The target was DNA topoisomerase (ATP-hydrolyzing) from Actinomycetota, possibly a single domain of it.

Target sequence: MTDDVRRAKDRLLHNLRLQEHVFAGVAAALPRWLEVCGAVAESEDRADAVARVGALLDLDAEQATAVLDLQVRRFSRGERADIDEQLAELRQQIDAVDLGV

Starting minibinder: SSFYREILRALRHDPYLRLLQLMNIELLKEVIEEYKNARRELRREGREAEAREIEAMIKQLEEMLELQERLFRRWNRRDEEAEEEEEEEEEEEQ

The two are predicted to dock like this:
Amino acid sequence: MTDDVRRAKDRLLHNLRLQEHVFAGVAAALPRWLEVCGAVAESEDRADAVARVGALLDLDAEQATAVLDLQVRRFSRGERADIDEQLAELRQQIDAVDLGV
Amino acid sequence: SSFYREILRALRHDPYLRLLQLMNIELLKEVIEEYKNARRELRREGREAEAREIEAMIKQLEEMLELQERLFRRWNRRDEEAEEEEEEEEEEEQ
């Protein structure tokens, strides 16, 4: 019983941290959209674009891939506020799981 | 047709972020069920104090699920897209 609950908690925490990590990469990209476009425009293919965006923003491949997958509408100022709110909520949920559930 | 509508829906979203959010929502549902199973077992064993502790955790997890589902809809949904989906469903039924 406690082992099953502990394993469930560990799985949830792992996936919340993954979601927060990827969304943090997106949040880093949004205010630097023009730099991201410049890096992509100079790239040879998708793999090169991932590497260039990762180097530009100091992101790993998962985060950089999520940045390249963004709809261009996400770069508006309103969407920046939304991603910041989502990060805050994810971080609160990570804390709640880590400390309480 | 519904195939083209599904492609058009996919093109309106960030597929990787959408998938990641959906995976976390599904996992959270699974975790809640595992906690509910533990609560039932504790009650079956007469361990009511421990069952009440798990019950409180279940309520927290259910609140997290509701919030995660709201965040998913906000990130992935537009009012125009919801109206278009309703119109497409009506056309398919004709």

All structures and outcomes here were computed, and no affinity was measured.

The first variant, N24S, M57F and A82E, had a predicted interface about equal to that of the starting design, which remained the incumbent. On the binder's second helix, S24 hydrogen-bonded to target N15 and Q19, as the asparagine had. On the third, F57 added target G100 to the existing V101 contact, while position 82 made no lasting contact either way.

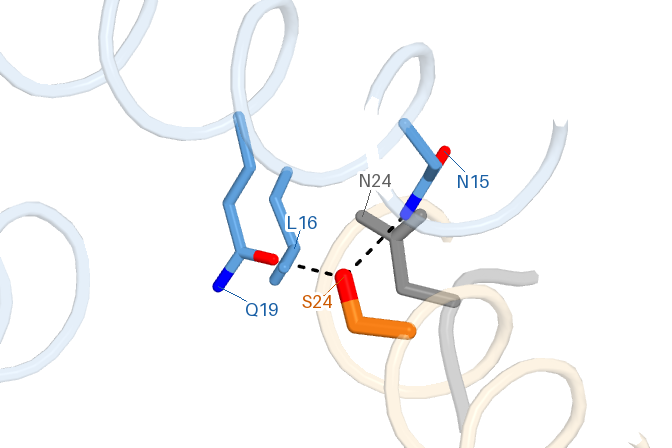
N24S with target N15, L16 and Q19, showing the old side chain in gray, the new in orange and target residues in blue. Throughout, dashed lines are the polar contacts of just the one model drawn; the description keeps to bonds found in a majority of the models.

D14Y, A38V and R78Y gave essentially no change in predicted binding and were not kept. Binder loop residue D14 had formed a salt bridge with target R74 and a hydrogen bond to the Q71 backbone, and tyrosine kept neither. Possibly in compensation, V38 settled against target V5, and Y78 lay against target R73 without arginine's like charge.

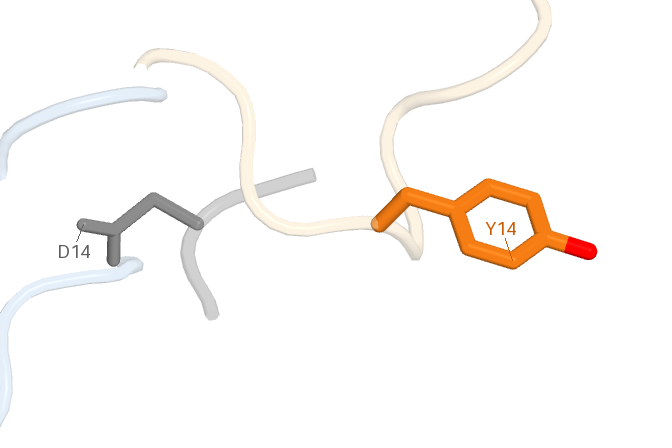
D14Y, with the old binder laid onto the new pose and no target residue close enough to draw.

With L17V and M64H, predicted binding weakened relative to the incumbent. Binder L17, early in the second helix, had rested on target F23 and V26; the shorter valine reached only F23. H64 kept methionine's contacts with target Q93 and V97 and added a backbone hydrogen bond with Q93. Reduced hydrophobic contact may explain the decline.

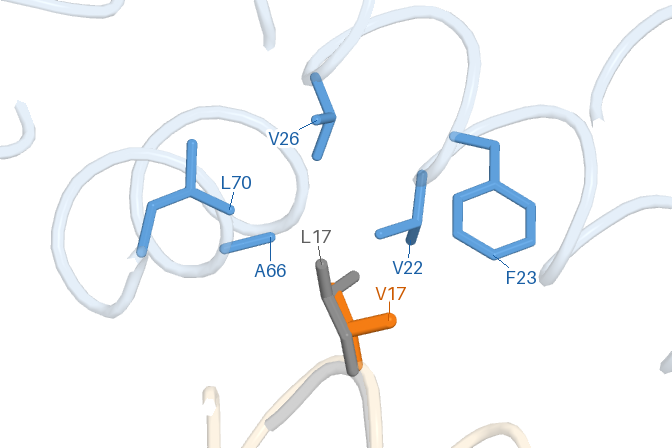
L17V with target V22, F23, V26, A66 and L70.

The modelled interface for P15I and W75Q was likely worse than the incumbent's. Binder W75, on the third helix, had spread across target F23, R74, I83 and Q86, whereas glutamine only hydrogen-bonded to R74. I15 gained a backbone hydrogen bond with target D69 but removed the proline that probably helped start the second helix. Either replacement could have been responsible.

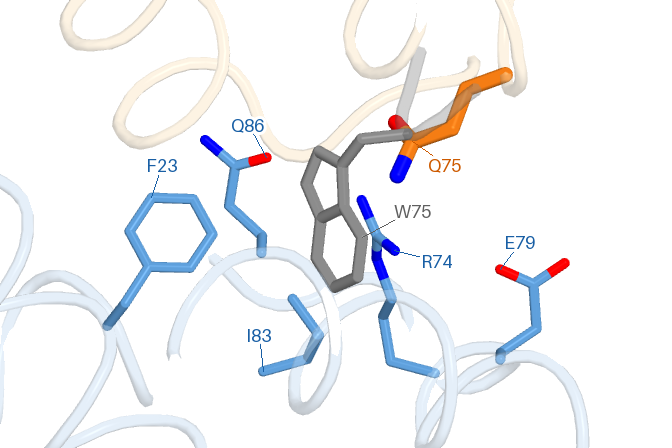
W75Q with target F23, R74, E79, I83 and Q86.

L17W, M57V and M64Y made a worse predicted binder. W17 extended leucine's reach to target V22, A66 and L70, but nearby binder D14 lost its contacts with target L70 and Q71, suggesting that the large ring displaced the loop. V57 still met target V101, and Y64 exchanged target V97 for L16.

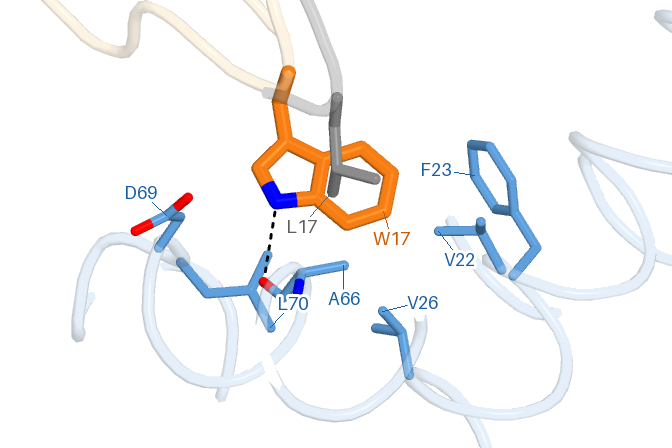
L17W with target V22, F23, V26, A66, D69 and L70.

For D14W, W75D and N76E, computed binding was about unchanged, and the incumbent stayed. W14 gave up the salt bridge to target R74, D75 traded the tryptophan's broad contact for like charges at target E79 and D82, and E76 made no lasting contact. A new salt bridge from binder E30 to target R11 hardly explained such tolerance, but neither D14 nor W75 appeared indispensable.

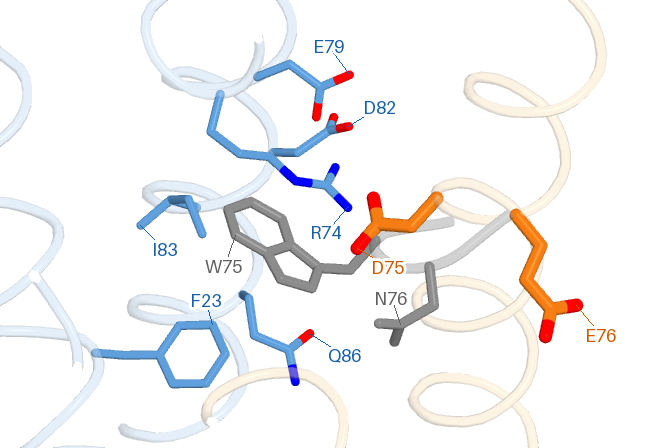
W75D and N76E with target F23, R74, E79, D82, I83 and Q86.

The predicted interface for Y35R and Q68N roughly matched the incumbent's, so neither was adopted. On the second helix, R35 swapped tyrosine's contact with target V5 for a hydrogen bond to the target V101 backbone. The shorter N68 still hydrogen-bonded to target Q93, though it no longer lay against it.

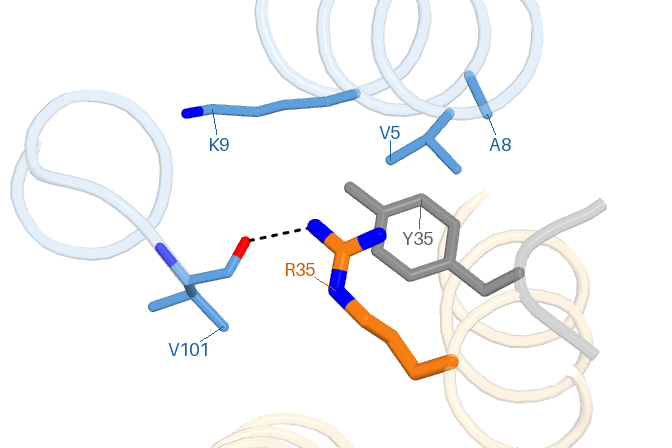
Y35R with target V5, A8, K9 and V101.

L27W and L28E produced a weaker predicted binder, although these second-helix positions kept their partners: target R11 and N15 for position 27, and L12 for position 28. The contacts did not explain the result, though a carboxylate beside target L12 was plausibly a poor substitute for leucine.

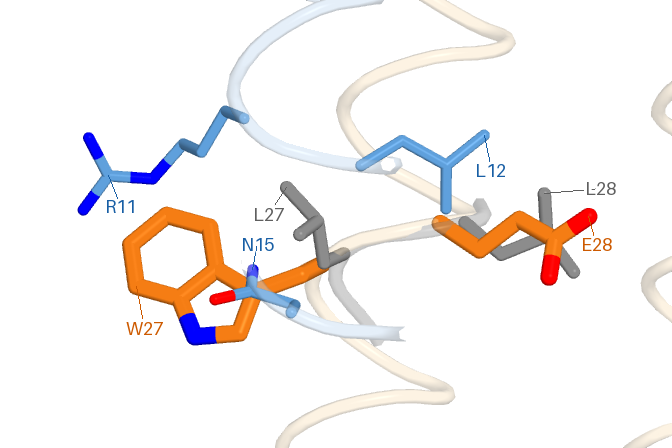
L27W and L28E with target R11, L12 and N15.

R12Q and Y16R left predicted binding about where it was, and were not kept. Binder Y16, at the start of the second helix, had lain against target V22, E62 and A66, hydrogen-bonding to E62. Arginine kept A66, reached T65 and formed a salt bridge with D69, though near the target's positive R46. Binder Q12 gained a backbone hydrogen bond with target Q71.

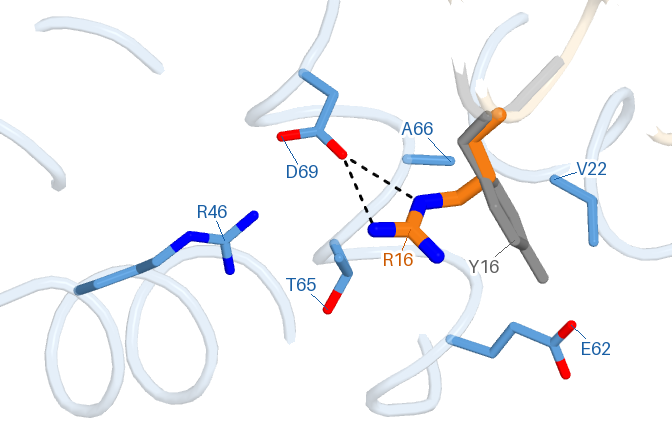
Y16R with target V22, R46, E62, T65, A66 and D69.

The computed interface for Y16L and Q68H was likely poorer than the incumbent's. H68 preserved glutamine's contacts with target Q93, but L16 left the tyrosine's site and met target R74 instead. Unlike tyrosine or arginine, leucine had no polar tip for the target's acidic residues, a plausible cause of the loss.

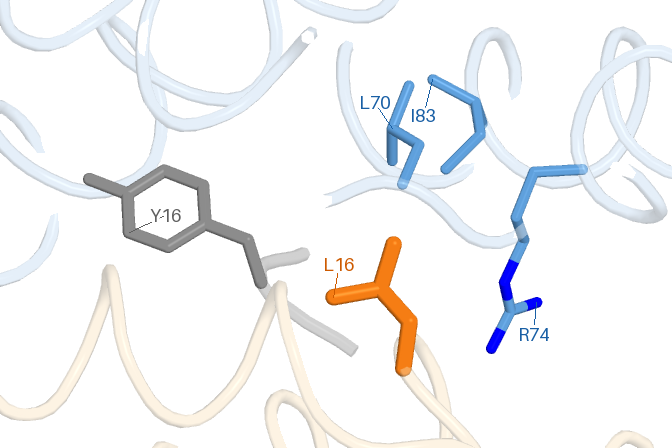
Y16L, with the old binder laid onto the new pose, and target L70, R74 and I83.

Q60L and L61M made no real difference to predicted binding, and the incumbent stood. Both third-helix positions had touched V101 at the target's C terminus. L60 moved to target A96 and M61 only grazed target L12, so their original contacts seemed dispensable.

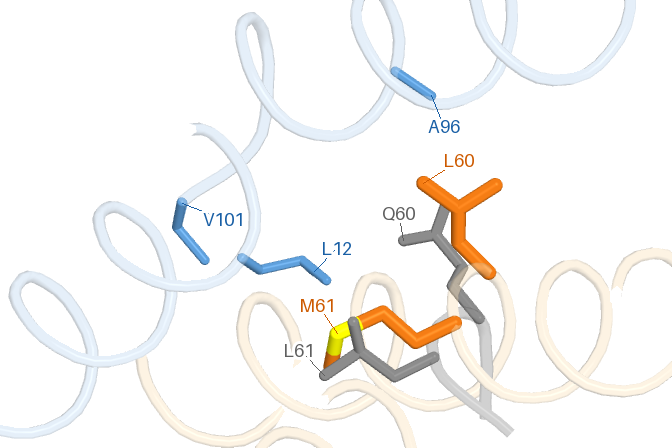
Q60L and L61M with target L12, A96 and V101.

With M57L and N76W, predicted binding fell far below the incumbent's. L57 still met target V101, and W76 only brushed target R74, as asparagine had. Elsewhere, binder E34 lost its salt bridge with target R11, and binder W75 left target F23. Both losses had also occurred in neutral variants, so the size of the drop remained unexplained.

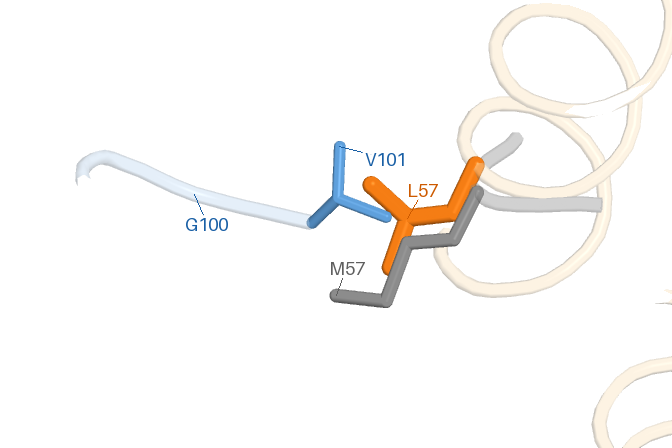
M57L with target G100 and V101.

The modelled interface for L17Y and M57Q was likely worse than the incumbent's. Y17 kept target F23 and hydrogen-bonded to Q19 but lost V26, while Q57 only skimmed the target's termini. Both replacements put polar groups where hydrophobic contacts had been, which may have been the cost.

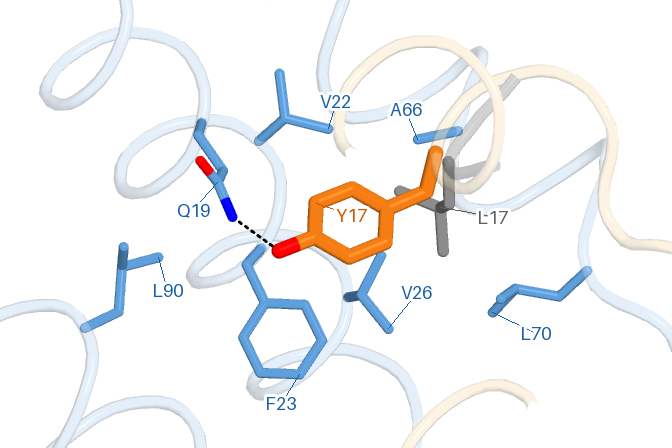
L17Y with target Q19, V22, F23, V26, A66, L70 and L90.

M64F and L71K, both on the third helix, gave a better predicted binder and became the incumbent. F64 kept target Q93 and exchanged V97 for L16. Binder L71 had rested against target Q86 and E89; lysine formed salt bridges with E85 and E89 and hydrogen-bonded to Q86, a natural fit for that acidic stretch. Neither replacement was tested alone.

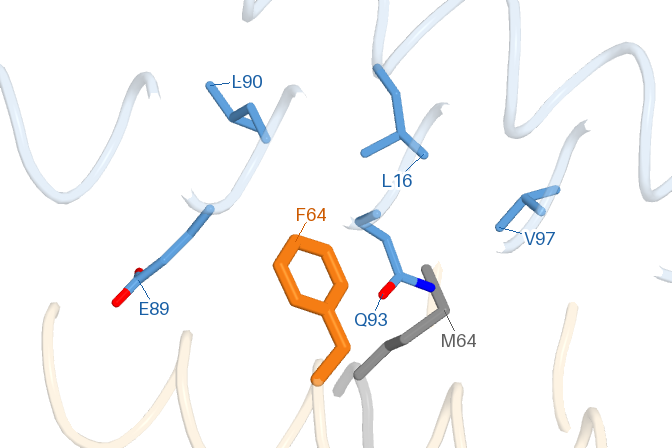
M64F with target L16, E89, L90, Q93 and V97.

For R18F and M57F, predicted binding weakened relative to the new incumbent. F18 removed a positive charge near target R73 and R74 but found no lasting contact. F57 widened methionine's contact with target G100 to include V97 and V101, while binder Y35 lost its hydrogen bond to the V101 backbone. M57F had earlier appeared in a neutral variant, so the cause was uncertain.

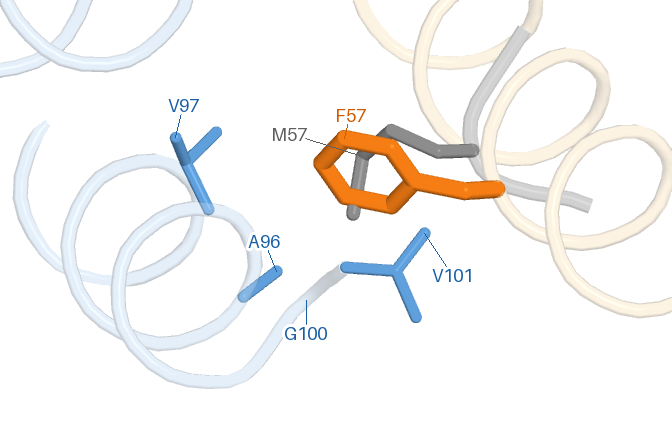
M57F with target A96, V97, G100 and V101.

The predicted interface for Y16L and F64M was far worse than the incumbent's. Of the tyrosine's target partners, V22, E62, A66 and D69, leucine kept only A66. Restoring binder M64 traded target L16 back for V97. K71 was still present, so the lysine evidently could not offset both replacements.

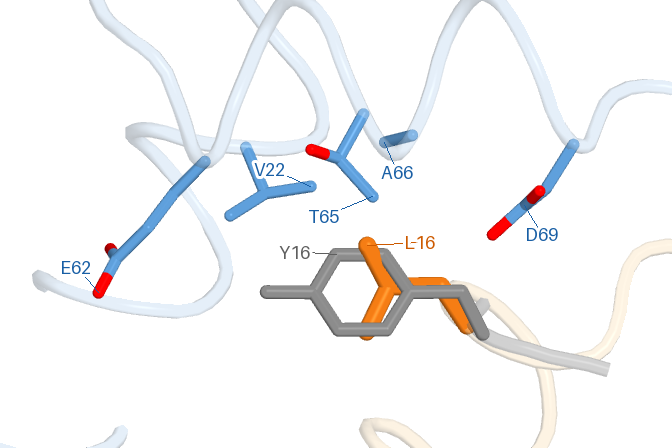
Y16L with target V22, E62, T65, A66 and D69.

P15Y and A38V made a much worse predicted binder. Binder P15 had only grazed target D69, and tyrosine made no lasting contact; V38 shifted from target M1 to V5. Since A38V had appeared in a neutral variant, suspicion fell on losing the proline, perhaps for its effect on backbone shape.

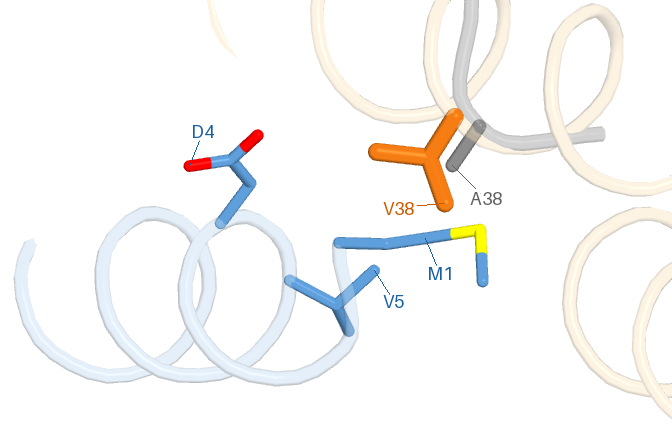
A38V with target M1, D4 and V5.

With N24I, L28Y and E34Q, all on the second helix, predicted binding improved, and the variant became the incumbent. I24 gave up a hydrogen bond to target N15, kept Q19 and reached hydrophobic L16. Y28 retained target L12 and extended to Q93, hydrogen-bonding with it. Q34 lost the salt bridge to target R11 and most contact with A8. Fuller packing around target L12 and L16 probably outweighed the polar losses, though no replacement was isolated.

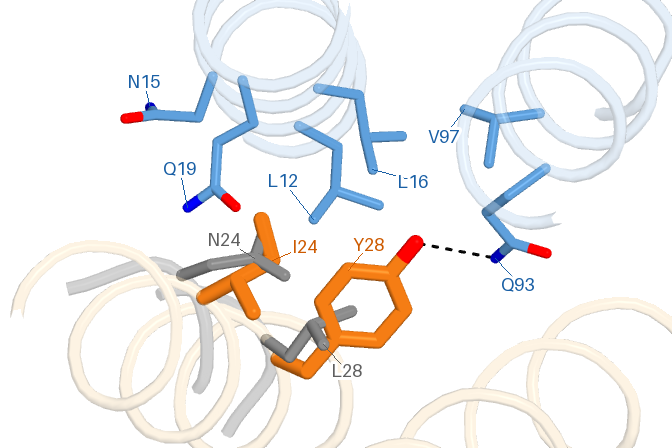
N24I and L28Y with target L12, N15, L16, Q19, Q93 and V97.

That variant was the best overall, carrying N24I, L28Y, E34Q, M64F and L71K. Its interface was confidently predicted and ranked above the start's.

Final sequence: SSFYREILRALRHDPYLRLLQLMIIELYKEVIEQYKNARRELRREGREAEAREIEAMIKQLEEFLELQERKFRRWNRRDEEAEEEEEEEEEEEQ

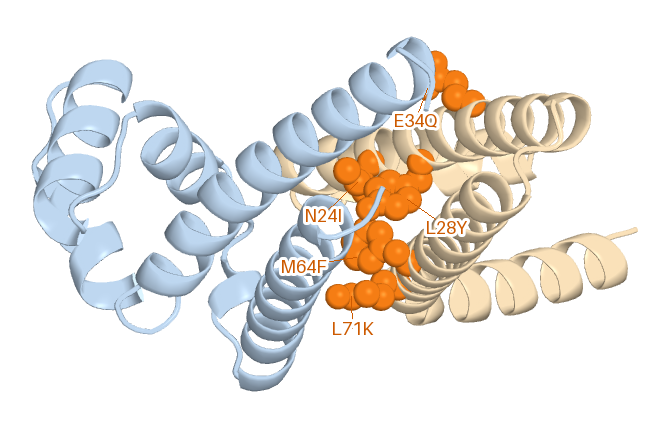
The final complex, with the target pale blue, the binder pale orange and side chains that differ from the start as orange spheres.

Although replacements were only tested in groups, the predictions favored hydrophobic coverage of target L12 and L16, supplied by binder I24, L27, Y28, V31, L61 and F64, with Y28 also hydrogen-bonding to target Q93. The target's acidic D82, E85 and E89 suited positive side chains, here binder K71 and R74. Near target F23, they favored leucine at binder position 17, since variants with smaller or aromatic residues all fared worse. Position 16 appeared to need a long, polar-tipped side chain, tyrosine or arginine, beside target A66.

The predictions argued against leucine at binder position 16, losing P15, or putting an acid beside target L12. Variants with histidine or tyrosine at position 64 also fell short, and no variant altering M57 improved. Binder D14 and W75 made conspicuous contacts, yet could be replaced without an overall predicted loss.